Biochemist: Which surface does this minibinder cover? The target is a ketosteroid isomerase homolog from Actinomycetes.

Target sequence: MANATVDEVIEAYREALTKFVEGDPEPVTGFYSTRDDVTLANPLGPPRRGPSDVRAAIAEAASGFAEGGPLRFDQVTFRVEEISRFVTPDLAYEHHLERVEGRVAASGDPVVIALRVTMIYRREEGEWKVAHRHADPITTARPLSTTIQS

Starting binder, 72 residues: NDDEIEAEFERLLEQAKERFYEMLREYRRARENGDEDAEELYWRLMDYMQSYYELMRAYKEFRRRRRRRRRR

Predicted starting complex, target first:
């Protein structure tokens, strides 16, 4: 991994996400920077900053897919549709749509999770690390009212 | 007492999971039927999942504090 290109790291991260949607956060967690400025903005909570909080957020999200979780799937597929990528020697920006299609093991109900995602990769000590991930479920146009808080 | 509190957390989590499945089926039916409110139901489902994770976080924190008290 020390000599991997950012393109290879992006692909490996996406492969690790297949374990994440099966409830295993460890492959994904290893891609994240250990510097204090690492951030994660998951769709179901406020932004998290720092290696400890980011690791905890990843584990929390994965627990929903784990045995006993509400989104434990007995059939699941994971796909990515890339929108854009910009790469420099030390920083990369990548934007894509993620789509998880699964069947809930406990109930047999089908579920689709569709997210728009921005990833920032940063070269640290010769290795590419995730410095930031933002994911939210706004994959189609929404009325202004969805931005208003009461 | 701590045993009663832990049992209540577990009951609430199970109840929350059951409610989530009801909401999921409601959304799915609306989507399959082309109901105009299907997208609103999707966002309600997402908001509810956030609440579920907040409850789970509170439970894990309670469990952590309980373990520390027993070590004292």
């Amino acid at each position: 991994m020390a000599n991997a290109t950012v393109d290879e790291v992006i692909e490996a991260y996406r492969e690790a996400l297949t374990k994440f949607v099966e409830g295993d956060p460890e492959p994904v967690t290893g891609f994240y920077s250990t510097r204090d400025d690492v951030t994660l903005a998951n769709p179901l909570g406020p932004p998290r900053r720092g290696p400890s909080d980011v690791r905890a957020a990843i584990a929390e999200a994965a627990s929903g897919f784990a045995e006993g979780g509400p989104l434990r799937f007995d059939q699941v597929t994971f796909r990515v549709e890339e929108i854009s990528r910009f790469v420099t020697p030390d920083l990369a920006y990548e934007h894509h749509l993620e789509r998880v299609e699964g069947r809930v093991a406990a109930s047999g109900d089908p579920v689709v999770i569709a997210l728009r995602v921005t990833m920032i990769y940063r070269r640290e000590e010769g290795e590419w690390k995730v410095a930031h991930r933002h994911a939210d479920p706004i994959t189609t146009a929404r009325p202004l009212s969805t931005t208003i808080q009461s | 007492n701590d045993d009663e509190i832990e049992a209540e957390f577990e009951r609430l989590l199970e109840q929350a999971k059951e409610r989530f499945y009801e909401m999921l089926r409601e959304y799915r039916r609306a989507r399959e039927n082309g109901d105009e409110d299907a997208e609103e139901l999707y966002w309600r489902l997402m908001d509810y999942m956030q609440s579920y994770y907040e409850l789970m976080r509170a439970y894990k924190e309670f469990r952590r504090r309980r373990r520390r008290r027993r070590r004292r």

Structural biologist: The site spans helix, strand and loops, mixing leucines, prolines and glycines with scattered charges. The structures and binding effects we discuss may be plausible, but all are computed rather than measured.

Biochemist: Taking the starting binder as the reference, what does K17→H/R28→Y/Q50→G do?

Structural biologist: The reference has no reliable placement on the target, so its residues have no assignable partners. Predicted affinity falls with these swaps. The mutant cannot be placed either, leaving the cause open.

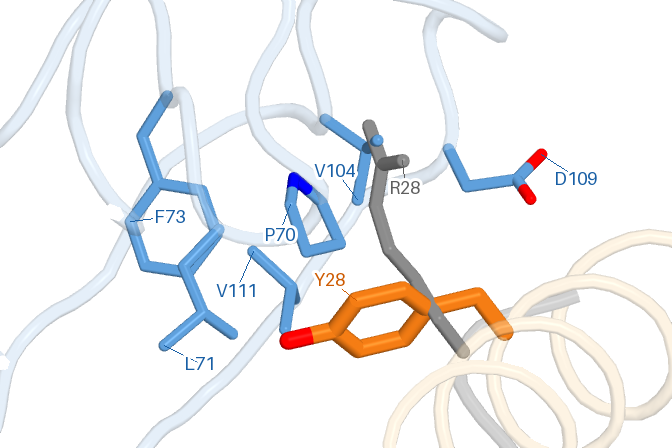
R28→Y near target P70, V104 and D109, with the old binder overlaid on the new pose, the old side chain gray, the new orange and target residues blue. Each close-up shows one of several predicted models, with close polar atoms joined by dashes; a bond that most other predictions lack is treated as absent in the text.

Biochemist: What about K17→A/D37→S/Y52→W?

Structural biologist: This removes two charges and enlarges a ring, all at positions with unknown contacts. It is predicted to destabilize the complex, and no dependable binding geometry emerges to explain why.

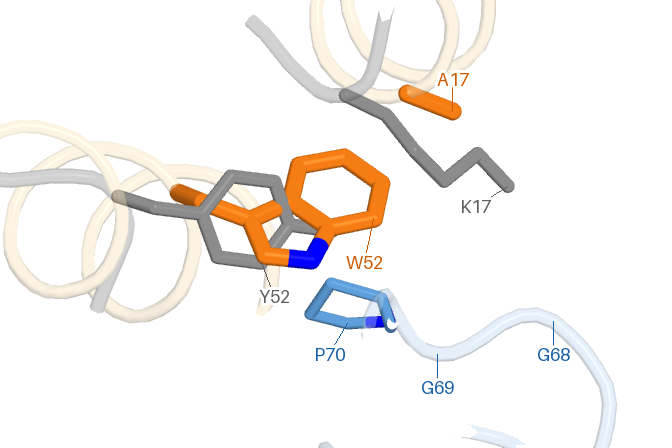
Y52→W and K17→A, with target G68, G69 and P70.

Biochemist: And Y52→F/Y53→A?

Structural biologist: These neighboring tyrosines on the binder's second helix have no established partners. One loses its hydroxyl, the other its ring. Predicted affinity falls, and the placement stays uncertain.

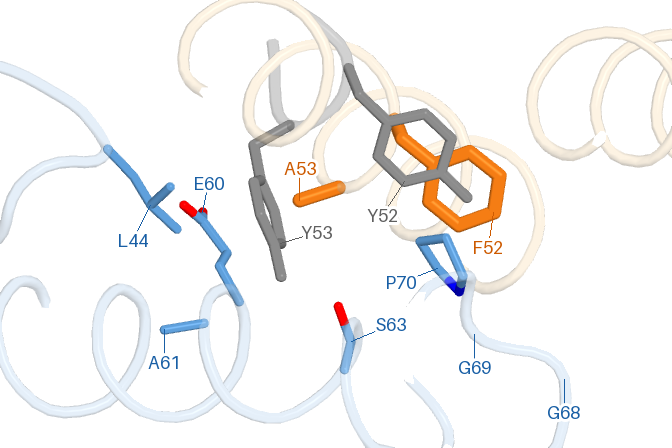
Y53→A and Y52→F, with target L44, E60, S63 and P70.

Biochemist: How does Y21→F/R28→I/R31→K fare?

Structural biologist: All three lie on the first helix, their contacts undefined. Together they are predicted to diminish binding. Making that helix less polar in this way does not settle it onto the target.

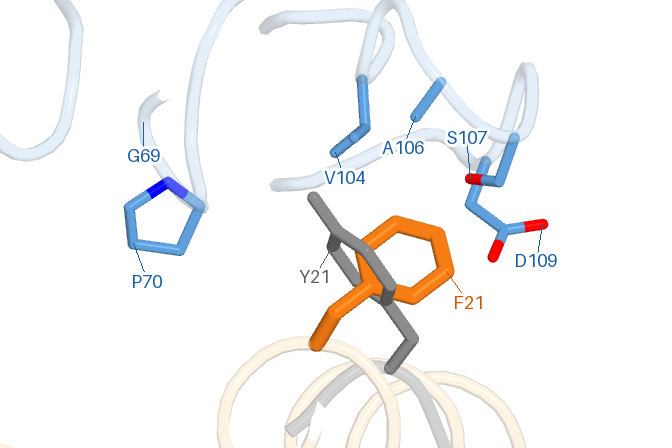
Y21→F near target P70, V104 and A106.

Biochemist: What happens with K17→Q/Y42→F/Y53→N?

Structural biologist: Amides replace a lysine and a tyrosine, and another tyrosine loses its hydroxyl. I cannot say what the originals touch. Predicted affinity falls, with no trustworthy structure to interpret.

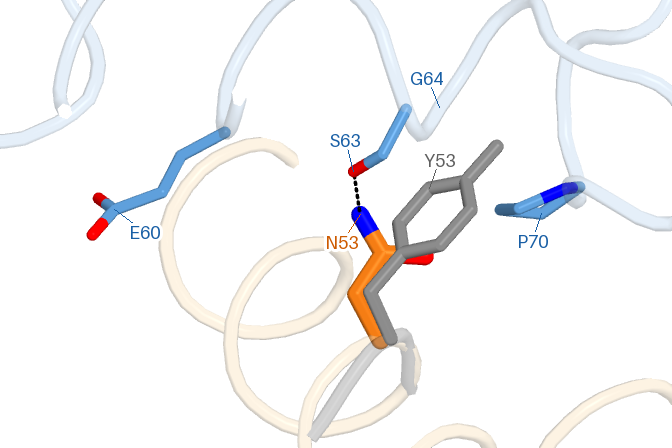
Y53→N near target E60, S63 and G64, with the old binder overlaid on the new pose.

Biochemist: And with K17→H/E39→D/W43→E?

Structural biologist: The biggest chemical change trades a bulky indole for an acid, again without known partners. The set is predicted to destabilize the complex, though I cannot single out a swap.

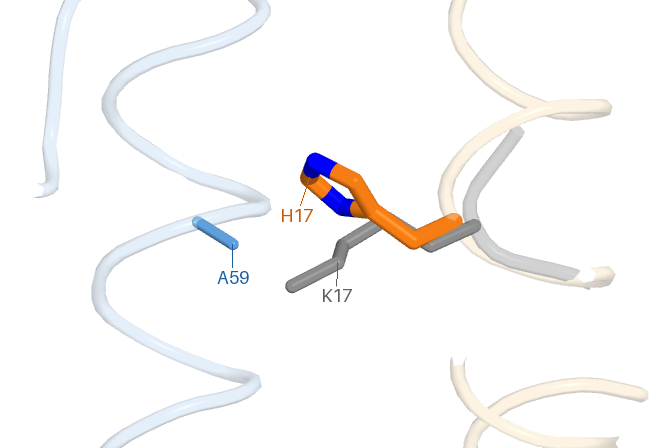
K17→H near target A59, with the old binder overlaid on the new pose.

Biochemist: What does Y21→F/Y53→I give?

Structural biologist: A tyrosine on each helix, neither with assigned contacts, becomes purely hydrophobic. This is predicted to diminish binding, and where the binder sits remains unclear.

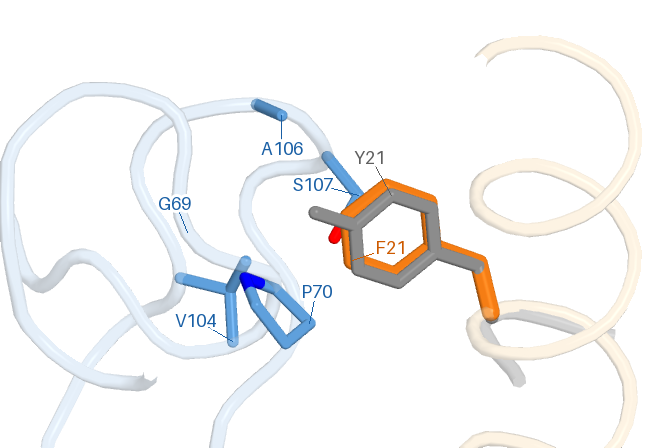
Y21→F, with target G69, P70 and S107.

Biochemist: How about Y21→F/L24→K/R57→A?

Structural biologist: Besides losing a hydroxyl, the first helix gains a positive charge while the second loses one. The old contacts are unknown. Predicted affinity falls for no evident structural reason, so the starting binder remains the reference.

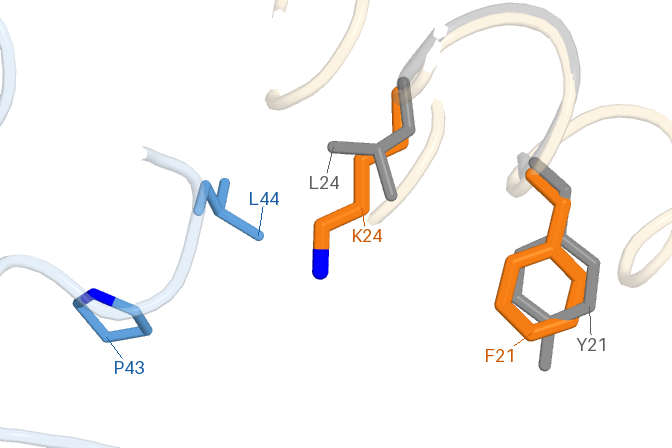
Y21→F and L24→K near target P43 and L44, with the old binder overlaid on the new pose.

Biochemist: What comes of Y21→L/Y52→W/K60→M?

Structural biologist: Two tyrosines and a lysine, all without defined partners, give way to hydrophobic residues. Predicted affinity rises sharply, and this mutant becomes the reference.

The binder now has a credible placement. Its W52 rests against target S63, G64 and P70, M60 meets target E60, and L21 grazes target P70, V104, A106 and S107. A broad indole plausibly suits the exposed backbone around a glycine and the ring of a proline. Yet Y52→W also appears in the unfavorable mutant with K17→A/D37→S, so context seems to matter, and the credit belongs to the trio.

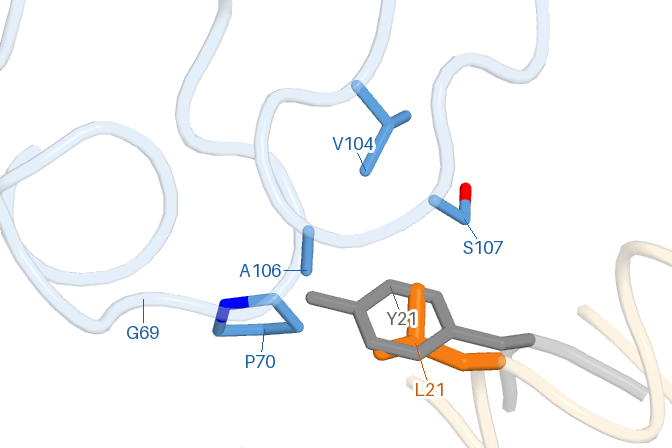
Y21→L, with target P70, V104, A106 and S107.

Biochemist: From there, what does L21→V/Y42→F/M49→F do?

Structural biologist: Binder L21 has those light contacts, Y42 brushes target P137, and M49 nestles against target L44, P70 and L71. The modelled interface deteriorates badly, and the placement becomes unreliable. Perhaps a rigid ring cannot fit where flexible methionine does, although valine is also shorter than leucine and less suited to a helix.

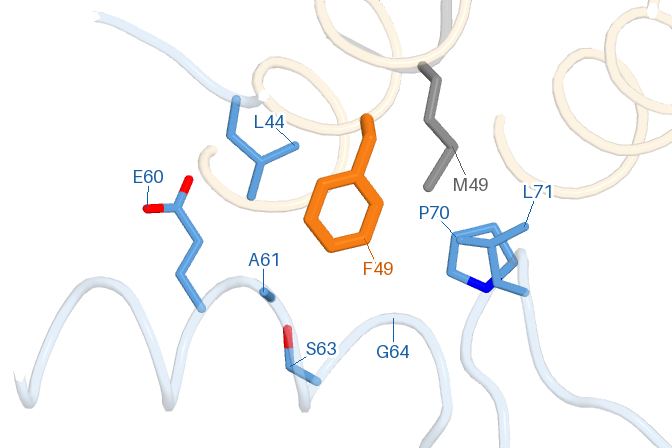
M49→F among target L44, P70 and L71.

Biochemist: And L24→R/Q50→F/Y53→F?

Structural biologist: Binder L24 lies against target D109 and V111, and Q50 against target L44. Binder Y53 contacts target L44, E60, A61 and G64, hydrogen bonding to the backbone of A61. The swaps are predicted to destabilize the complex greatly, leaving no dependable contacts. Phenylalanine cannot make that hydrogen bond, which may contribute, as may the added charge at 24 or bulk at 50.

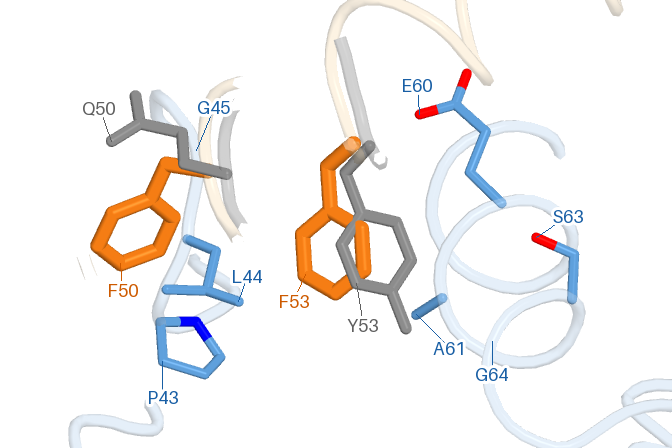
Y53→F and Q50→F near target L44, E60 and A61, with the mutant overlaid on the reference pose.

Biochemist: What about W52→S/M56→P?

Structural biologist: Binder W52 covers target S63, G64 and P70, and M56 also leans on that serine. Predicted affinity falls steeply, and the binder loses its defined position. Serine probably leaves the patch uncovered, while proline may distort the helix at a contact point.

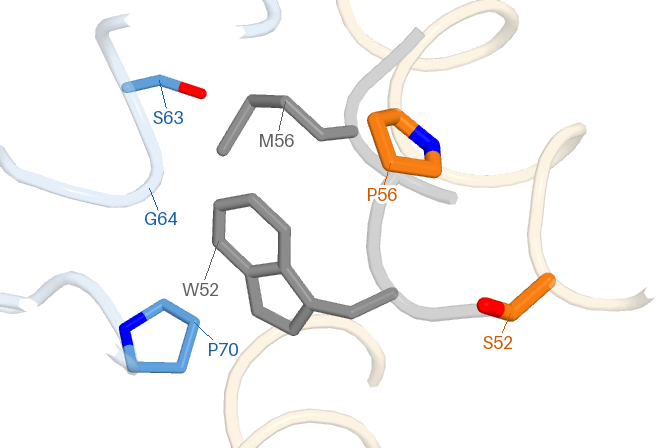
W52→S and M56→P near target S63, G64 and P70, with the mutant overlaid on the reference pose.

Biochemist: How does Y42→S/Q50→A compare?

Structural biologist: In the reference, Y42 only skims target P137, while Q50 presses against target L44. The pair is predicted to boost binding substantially, and both swaps enter the reference.

Binder S42 has no persistent partner, and A50 just reaches target L44, so their contacts do not explain the gain. Smaller side chains may let the helix seat better, and alanine favors helices, but neither swap is tested alone.

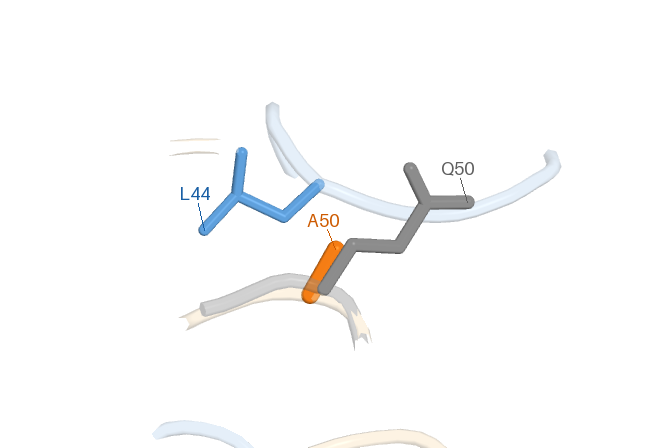
Q50→A beside target L44.

Biochemist: What follows from R28→Q/Y53→A/R57→V?

Structural biologist: Binder R28 lies on target D109 and P110, forming a salt bridge with the aspartate. Y53 retains its packing and its bond to target A61. R57 touches target E60 but sits near the like charge of target R48. The modelled interface deteriorates severely, with no reliable arrangement left. Losing the ring, hydrogen bond and salt bridge probably outweighs any relief of repulsion.

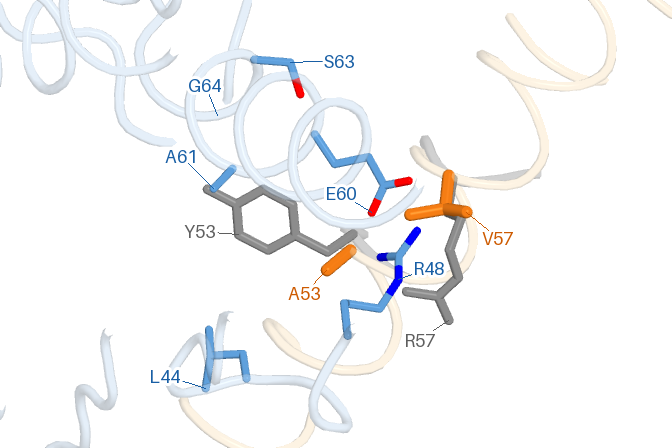
Y53→A and R57→V near target L44, R48, E60 and A61, with the mutant overlaid on the reference pose.

Biochemist: And K17→E/Y53→L?

Structural biologist: Binder K17 hydrogen bonds to the backbone of target G68 and runs along G69 and P70, while Y53 bonds to target A61. These swaps are predicted to diminish binding greatly, and new contacts cannot be assigned. Neither glutamate nor leucine offers a side-chain donor, so the loss of both links to the target backbone is a likely cause.

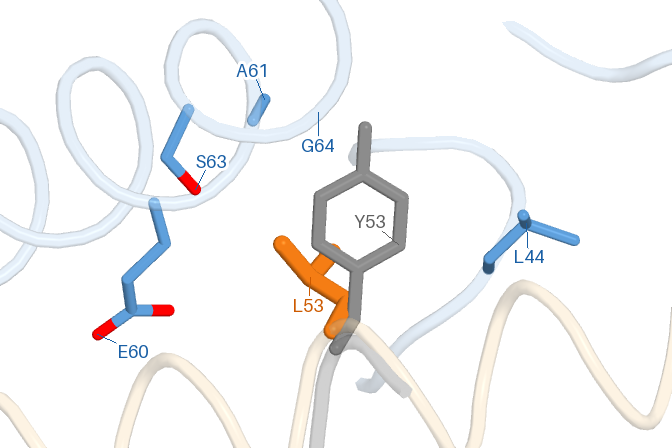
Y53→L near target L44, A61 and G64, with the mutant overlaid on the reference pose.

Biochemist: What does R25→K/E36→P/A58→P do?

Structural biologist: Binder R25 makes glancing contact with target D109, while E36 and A58 have no lasting partners. The combination is predicted to stabilize the complex, and it becomes the reference.

K25 still grazes target D109, and neither proline steadily engages the target, but binder W43 gains packing against target P137. Proline 36 might stiffen the binder's loop, and proline 58 might bend its second helix. Any such indirect effect is conjecture.

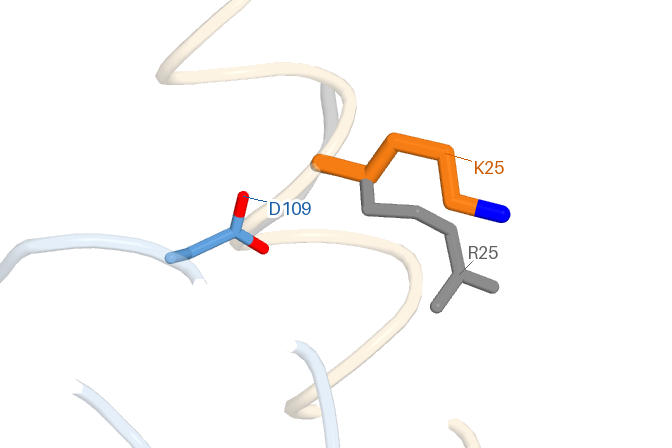
R25→K beside target D109.

Biochemist: Which design comes out best overall?

Structural biologist: That reference, carrying Y21→L/R25→K/E36→P/Y42→S/Q50→A/Y52→W/A58→P/K60→M. Its interface is confidently modelled, and its predicted affinity is far above that of the starting binder.

Final sequence: NDDEIEAEFERLLEQAKERFLEMLKEYRRARENGDPDAEELSWRLMDYMASWYELMRPYMEFRRRRRRRRRR

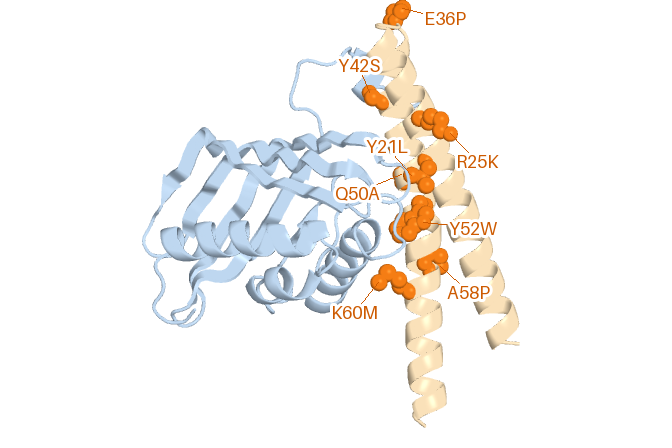
The whole final complex, with the target pale blue, the binder pale orange and side chains that differ from the start as orange spheres.

Biochemist: So what does this target want from a binder?

Structural biologist: The predictions favor a hydrophobic center, with binder F20, flexible M49 and broad W52 gathered around target P70. Beside it, they favor side chains that both pack and donate hydrogen bonds to the backbone: Y53 to target A61, and K17 to target G68.

Aliphatic residues extend the modelled interface, with L21 on target A106, L24 on target V104 and V111, and M56 and M60 along the target helix from A59 to S63. The indole of W43 covers target P137, I138, R142 and T146. Complementary charges line the edges: E39 pairs with target R142, R57 pairs with target E60, and R28 rests against target D109. Small residues are favored together at binder positions 42 and 50.

The predictions disfavor combinations that replace Y53 or K17, put phenylalanine at 49 or 50, add charge at 24, or shrink W52 alongside a proline at 56. Since every swap comes with others, these preferences are firmer for the combinations than for any single residue.